The target was phosphomevalonate dehydratase from Candidatus Lokiarchaeota, possibly a single domain of it.

Target sequence: MNVLKSQRRGLKLTKILKGRSLSNGIVEGEAIVTKQPFSISAAFTFALIQKSKKCKVADRTHELYKKDVKDKILIFPYPIGTTTLGFVLLETIVRKMGPKAIVCEKGEPLMSSGAVAAEIFFDLKFPIIDQIDFSELEKIENNTIVKVNGDEGYIEIL

Starting binder sequence: HRKSELAYKMKEVLRELIKDDPEFAQAVKEGRRVLDKYYEDAENEEEMEEVIKEEEKFRKSMKKIFEKYMPEFMEVIDKIEKEDEQ

Here is the predicted structure of the unmutated complex.
Amino acid sequence: MNVLKSQRRGLKLTKILKGRSLSNGIVEGEAIVTKQPFSISAAFTFALIQKSKKCKVADRTHELYKKDVKDKILIFPYPIGTTTLGFVLLETIVRKMGPKAIVCEKGEPLMSSGAVAAEIFFDLKFPIIDQIDFSELEKIENNTIVKVNGDEGYIEIL
Amino acid sequence: HRKSELAYKMKEVLRELIKDDPEFAQAVKEGRRVLDKYYEDAENEEEMEEVIKEEEKFRKSMKKIFEKYMPEFMEVIDKIEKEDEQ
Repeated sequence: MNVLKSQRRGLKLTKILKGRSLSNGIVEGEAIVTKQPFSISAAFTFALIQKSKKCKVADRTHELYKKDVKDKILIFPYPIGTTTLGFVLLETIVRKMGPKAIVCEKGEPLMSSGAVAAEIFFDLKFPIIDQIDFSELEKIENNTIVKVNGDEGYIEIL
Repeated sequence: HRKSELAYKMKEVLRELIKDDPEFAQAVKEGRRVLDKYYEDAENEEEMEEVIKEEEKFRKSMKKIFEKYMPEFMEVIDKIEKEDEQ
């Protein structure tokens, strides 16, 4: 019998948060939300060096330290880091070792350059959306399924 | 021109900057070997060592390309964003 499951699917309410697309692509995944600014270089360079199958955040100063973000929708207020963060992101995308999307309140083109390069060079899409108030993003509970539509510039909380 | 999307503009800028660079073409070729599912699914130590070698070669080549073009890419994008604010 499919009574409750079918009824919930027909009546399921979703919330849409509109922003700006910095990189195209459409993905779904579990959200990992942090209120701390995030350094892609500090978090991921070690996993890349270790050839790890997991993407544990290596930044000891960050609340996500040791959390595995592989294939997650990573949500934070804004990136911090150096000019190499675009390349670190590119490598994580190409090697399929990192998150599969980023959503933030204030992004930057340097972060996006890695994702843009992944699409242009390798036909790998990694959606990035910014300009969504973090007061709305922080309401998303960890492990909630989120659809990131980088082609239309929104996320959908499922 | 109903779509003036930053993502689209960034792709066009990057594409134009690197379009005739033979070192870029080589780095992409090396990167495609890293993408090959055979390399990702290494089943023994020897296959893993080959994957590691290809990844290190890709990293070295692609980092060089990024360092070469990223300053100009960022400068162009900053100008586009400032013009869009007007």

All structures and binding outcomes here were predicted by computation, not measured.

## Trial 1: Arg15, Arg32 and Met62

Tyrosines in place of Arg15 and Arg32, with glutamate in place of Met62, yielded a much looser predicted binder than the starting design, which was the initial reference. No reliable complex was obtained. Both arginines had only grazed the target, whereas Met62, in the binder's third helix, had nestled among the target's Phe87, Leu90, Phe121 and Phe122. Burying a charge there was a plausible cause, although the swaps were not separated. None was kept.

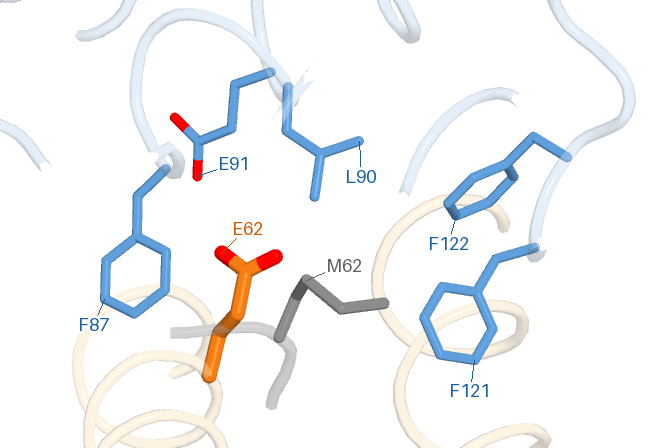
Glutamate in place of Met62 near the target's Phe87, Leu90, Phe121 and Phe122, with the old side chain gray, the new one orange and target residues blue. Dashes in these pictures mark polar contacts in a single prediction; the text follows the consensus of the predictions, so the two can differ.

## Trial 2: Lys63

The sequence containing phenylalanine in place of Lys63 was predicted to bind about as tightly as the reference. Both side chains rested against the target's Phe87 from the third helix, so the aromatic ring found no new partner. The swap was not retained.

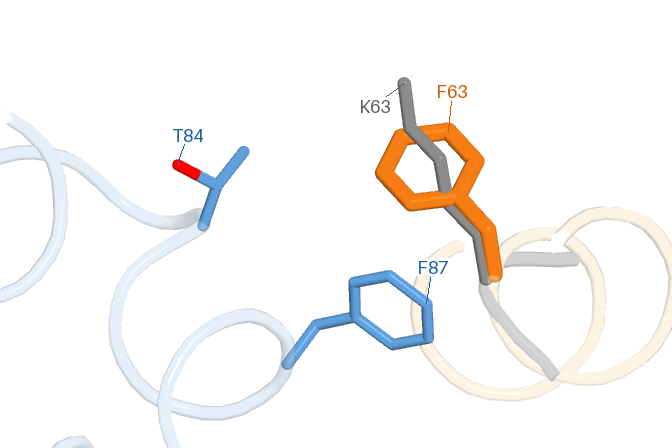
Phenylalanine in place of Lys63, with the target's Thr84 and Phe87.

## Trial 3: Lys11

Glutamine in place of Lys11 appeared to impair predicted binding severely, leaving no dependable pose. From the first helix, the lysine had formed a salt bridge with the target's Glu119, hydrogen-bonded to its Asn24 and lain along its Val116 and Ile120. Glutamine, shorter and neutral, probably could not match this combination of reach and charge. Lys11 was kept.

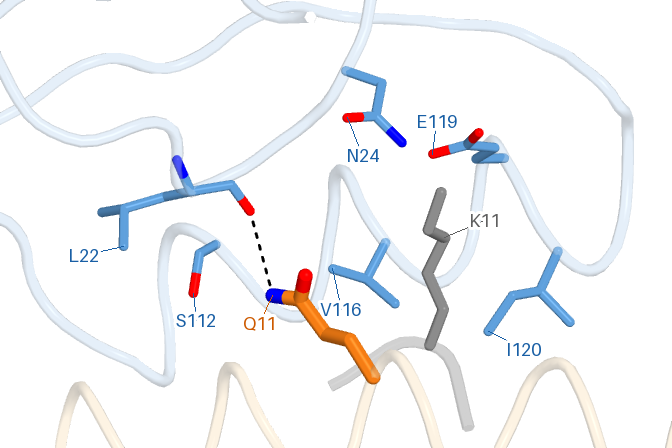
Glutamine in place of Lys11, with the target's Asn24, Val116, Glu119 and Ile120.

## Trial 4: Lys11, Phe24 and Ile52

Arginine in place of Lys11, methionine in place of Phe24 and lysine in place of Ile52 yielded a far looser binder in the prediction, with no credible placement on the target. Arginine preserved the charge at position 11 but changed its shape. Methionine removed a second-helix ring that had met the target's Phe121, and the new lysine introduced a like charge near the target's Lys51. Any of these could have contributed, and all were discarded.

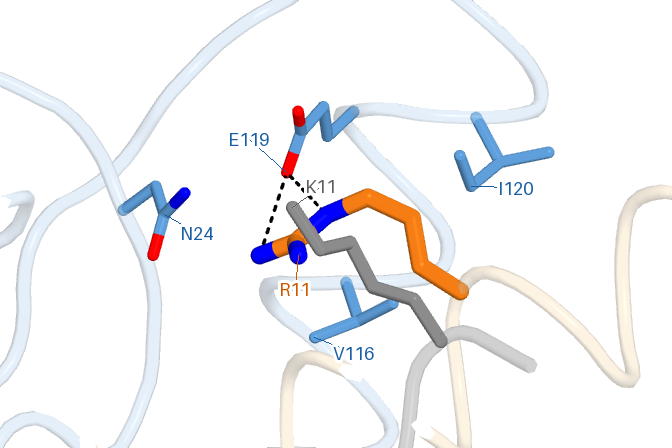
Arginine in place of Lys11, with the target's Asn24, Val116, Glu119 and Ile120.

## Trial 5: Ile18, Arg59 and Phe66

The sequence containing valine in place of Ile18, leucine in place of Arg59 and methionine in place of Phe66 showed essentially unchanged predicted binding. Val18 fell short of the target's Phe121. Leu59 gave up a salt bridge to the target's Glu91, but escaped the nearby positive charges of its Lys51 and Arg95 and reached its Phe87. Met66 touched the target's Phe87 and Ala117, whereas phenylalanine had also covered Gly86, Leu90, Ser113 and Gly114. Gains and losses may have cancelled, and the reference stood.

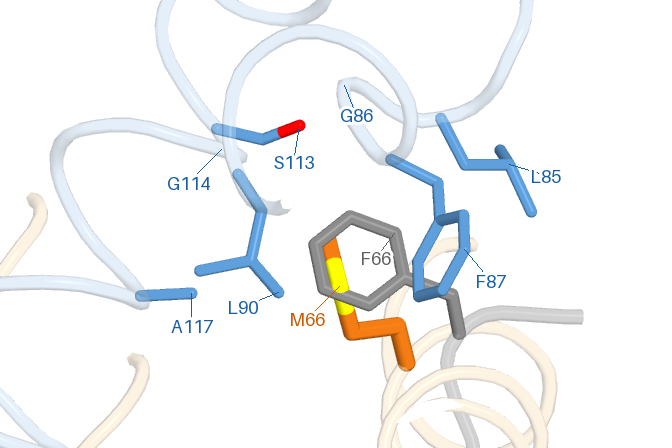
Methionine in place of Phe66, with the target's Phe87, Leu90, Ser113 and Ala117.

## Trial 6: Met10, Glu56 and Lys63

Glutamate in place of Met10, leucine in place of Glu56 and arginine in place of Lys63 appeared to weaken modelled binding greatly. The binder shifted, and Glu10 kept none of methionine's contacts with the target's Leu22, Ser112 and Val116. Position 56 made no lasting contact in either form, while Arg63 left the target's Phe87 and merely brushed its Leu85. A charge in the partly nonpolar site of Met10 was the likeliest cause, but was not tested alone. The swaps were dropped.

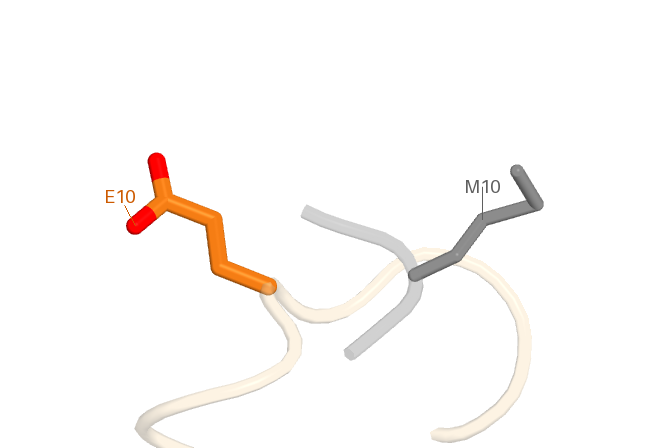
Glutamate in place of Met10, with the old binder laid onto the new pose and no target residue close enough to draw.

## Trial 7: Glu81

Tyrosine in place of Glu81 yielded a binder computed to be roughly equivalent to the reference. Glutamate, late in the third helix, had formed a salt bridge with the target's Arg20. Tyrosine instead lay against the target's Arg20, Leu22 and Gly107 to Pro109 and hydrogen-bonded to the backbone of its Glu108, while the binder's Asp84 took over the salt bridge. The broader contact brought no clear benefit and was not carried forward.

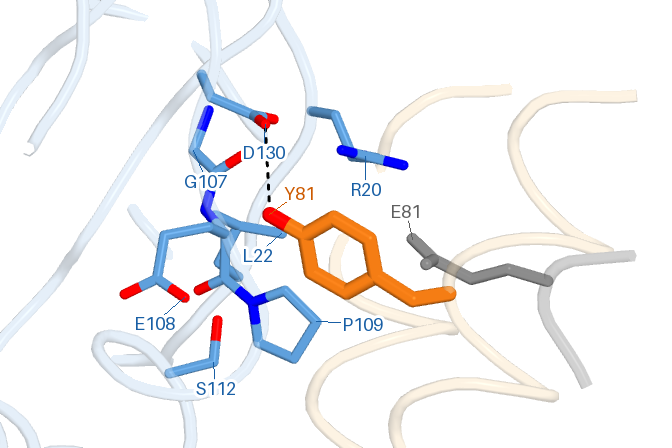
Tyrosine in place of Glu81, with the target's Arg20, Leu22, Glu108 and Pro109.

## Trial 8: Leu14

The sequence containing lysine in place of Leu14 was predicted to bind far more loosely, and no trustworthy pose emerged. Leucine had projected from the first helix onto the target's Val116, Ala117 and Phe121. That nonpolar surface presumably could not compensate for stripping water from a charged group. The swap was rejected.

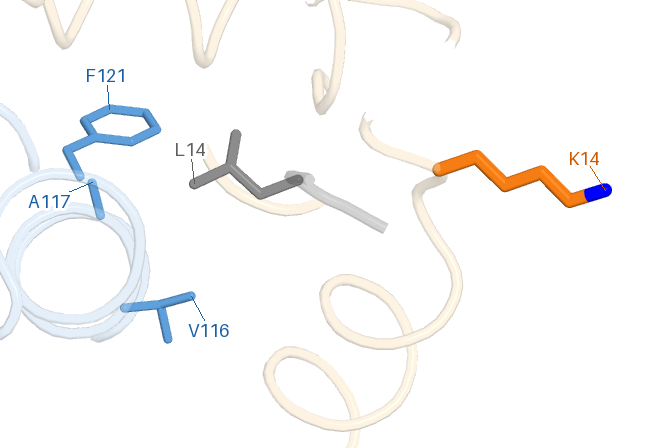
Lysine in place of Leu14, with the variant laid onto the earlier design's pose beside the target's Val116, Ala117 and Phe121.

## Trial 9: Val34

Alanine in place of Val34 appeared to have little effect on predicted binding. This second-helix valine had only skimmed the target's Val94, so little was probably lost when alanine failed to reach it. The binder's Met62 also lost contact with the target's Phe121 and Phe122, without evident cost. The reference was unchanged.

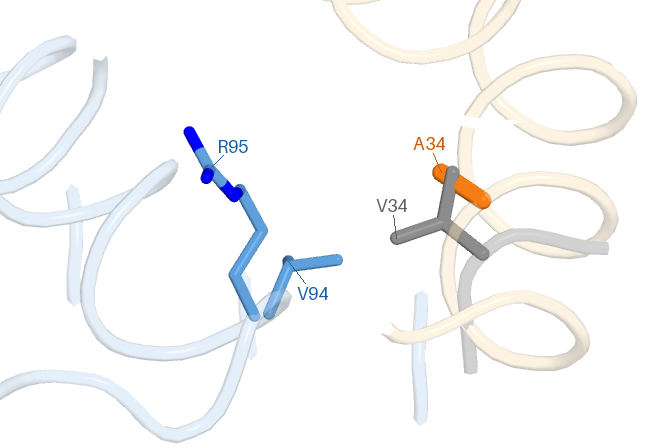
Alanine in place of Val34, with the target's Val94 and Arg95.

## Trial 10: Arg15

Aspartate in place of Arg15 yielded a much looser predicted binder with no well-defined pose. The arginine's marginal contact with the target's Ile120 did not explain so large a loss. Charge reversal near the target's Glu119, or aspartate's poor helix-forming tendency, may have contributed. Arg15 was retained.

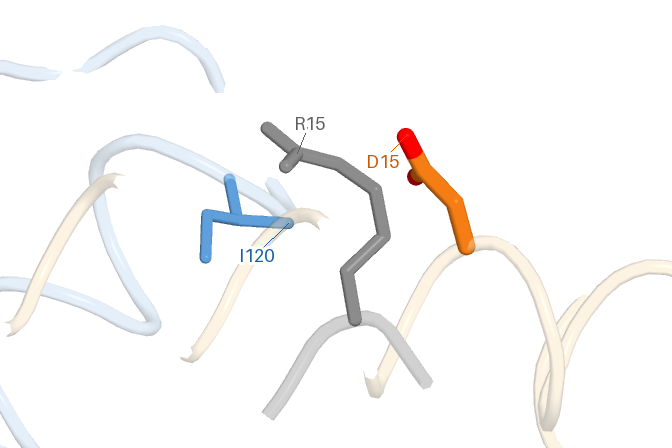
Aspartate in place of Arg15, with the target's Ile120.

## Trial 11: Ala7

The sequence containing tyrosine in place of Ala7 bound more tightly in the prediction. From the first helix, alanine had reached only the target's Leu22 and Ser23. Tyrosine extended to its Asn24, Val116 and Glu119 as well, and hydrogen-bonded to Glu119. The binder's Lys11 lost its hydrogen bond to the target's Asn24, but a ring with a polar tip apparently suited this mixed surface well enough to outweigh that. This design became the reference.

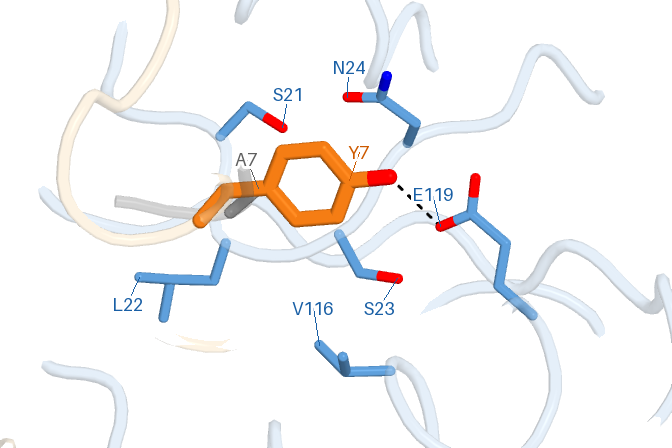
Tyrosine in place of Ala7, with the target's Leu22, Ser23, Asn24, Val116 and Glu119.

## Trial 12: Glu81

Tryptophan in place of Glu81 appeared to impair computed binding sharply relative to the Tyr7 reference. The ring lay against the target's Leu22, Gly107 to Pro109 and Ser112, and the binder's Asp84 again took over the salt bridge to the target's Arg20. Unlike tyrosine here, tryptophan made no backbone hydrogen bond, and the binder's Met10, Leu35 and Phe58 each lost some contact. Its bulk may have disturbed the fit, though the contacts did not fully explain the loss. Glu81 stayed.

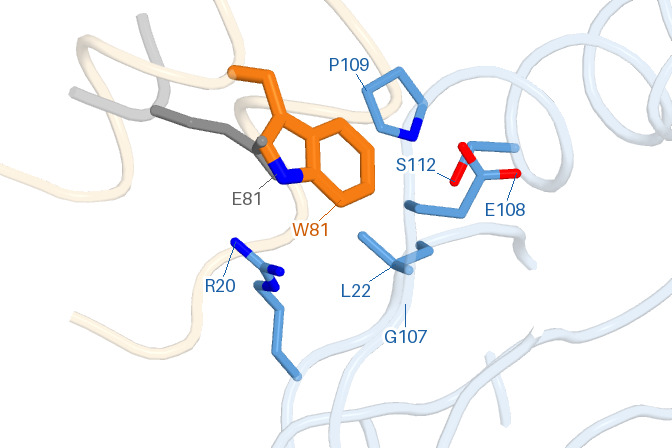
Tryptophan in place of Glu81, with the target's Arg20, Leu22, Pro109 and Ser112.

## Trial 13: Arg2, Met10 and Leu14

Asparagine in place of Arg2, glutamine in place of Met10 and phenylalanine in place of Leu14 yielded a tighter predicted binder. In the N-terminal loop, Arg2 had made a backbone hydrogen bond with the target's Ser21, and Asn2 bonded to both Ser21 and Asn24. Gln10 preserved methionine's contact with the target's Val116 and added hydrogen bonds to its Ser112 and the backbone of its Leu22. A neutral amide thus seemed to fit where glutamate had found no partner. Phe14 covered the target's Val116, Ala117 and Ile120, gaining Val116 and giving up Phe121 relative to leucine. No single swap could be credited, and all three entered the reference.

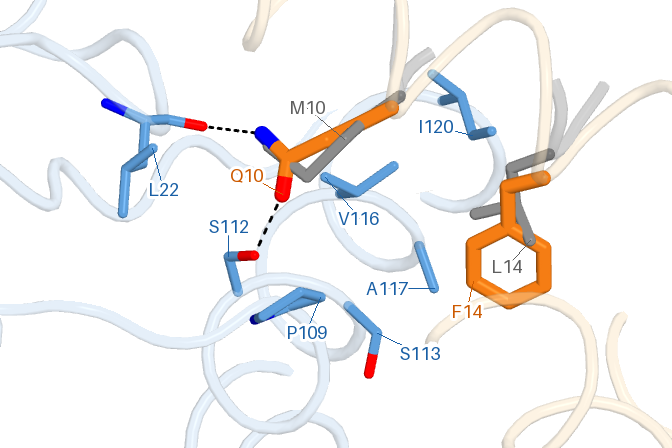
Phenylalanine in place of Leu14 and glutamine in place of Met10, with the target's Leu22, Ser112, Val116, Ala117 and Ile120.

## Trial 14: His1, Phe24 and Glu81

The sequence containing serine in place of His1, leucine in place of Phe24 and tryptophan in place of Glu81 was expected to bind much more loosely than the updated reference. Position 1 remained peripheral, and Leu24 still met the target's Phe121. Trp81 again lay against the target's Leu22 and Gly107 to Pro109, while the binder's Gln10 lost its hydrogen bond to the Leu22 backbone. Tryptophan was the leading suspect, given its effect alone in trial 12. None of the swaps was kept.

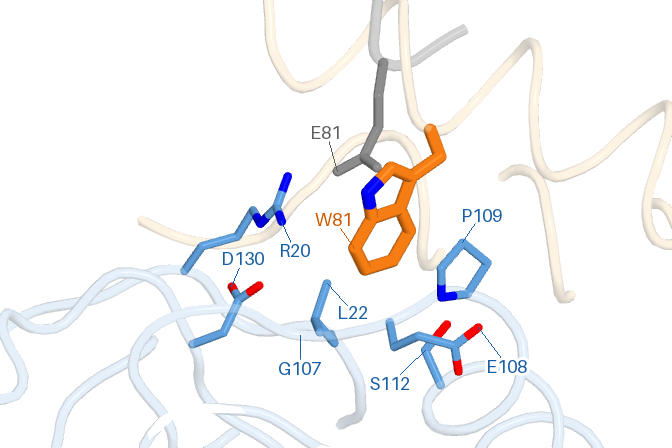
Tryptophan in place of Glu81, with the target's Leu22, Gly107, Glu108 and Pro109.

## Trial 15: Val34

Glutamate in place of Val34 appeared to reduce predicted binding substantially. In this reference, valine sat against the target's Val94 and Arg95. Glutamate made no stable contact, even with that arginine, and the binder shifted, breaking the hydrogen bond from its Gln10 to the target's Leu22 backbone. Since alanine had been tolerated in the starting design, the added charge was a likelier cause than the loss of valine. The swap was discarded.

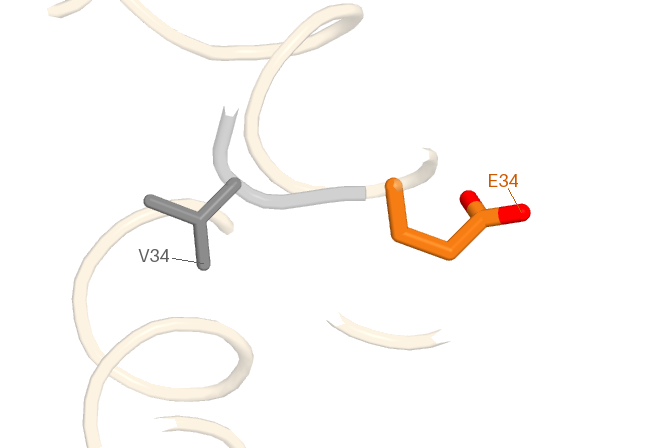
Glutamate in place of Val34, with the old binder laid onto the new pose and no target residue close enough to draw.

## Final design and interface requirements

The best design came from trial 13 and differed from the start by Asn2, Tyr7, Gln10 and Phe14. Its interface was modelled with confidence, and it was predicted to bind more tightly than the starting design.

Final binder sequence: HNKSELYYKQKEVFRELIKDDPEFAQAVKEGRRVLDKYYEDAENEEEMEEVIKEEEKFRKSMKKIFEKYMPEFMEVIDKIEKEDEQ

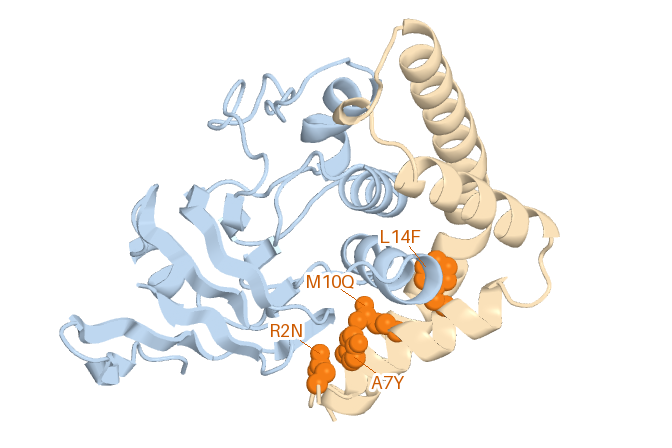
The whole final complex, with the target pale blue, the binder pale orange and side chains that differ from the start as orange spheres.

The predictions favored nonpolar side chains over the target's helical face: leucine or phenylalanine at binder position 14 against the target's Val116 and Ala117, and the binder's Phe24, Phe58, Met62 and Phe66 across the patch formed by the target's Phe87, Leu90, Val94, Phe121 and Phe122. Along the target's Ser21 to Asn24, Ser112 and Glu119, they favored neutral hydrogen-bonding groups, namely tyrosine at binder position 7 and, as part of a combined change, asparagine at 2 and glutamine at 10. They also favored keeping the binder's Lys11 and Arg15, while its Glu55, Arg59 and Glu81 remained paired with the target's Arg95, Glu91 and Arg20, respectively.

The predictions disfavored lysine at binder position 14, aspartate at 15, glutamate at 34 and tryptophan at 81, and, less certainly, glutamate at 10 or 62. Overall, they favored keeping new charges off the nonpolar surface and adding side chains that both fitted the target and hydrogen-bonded to it, since extra contact alone did not improve predicted binding.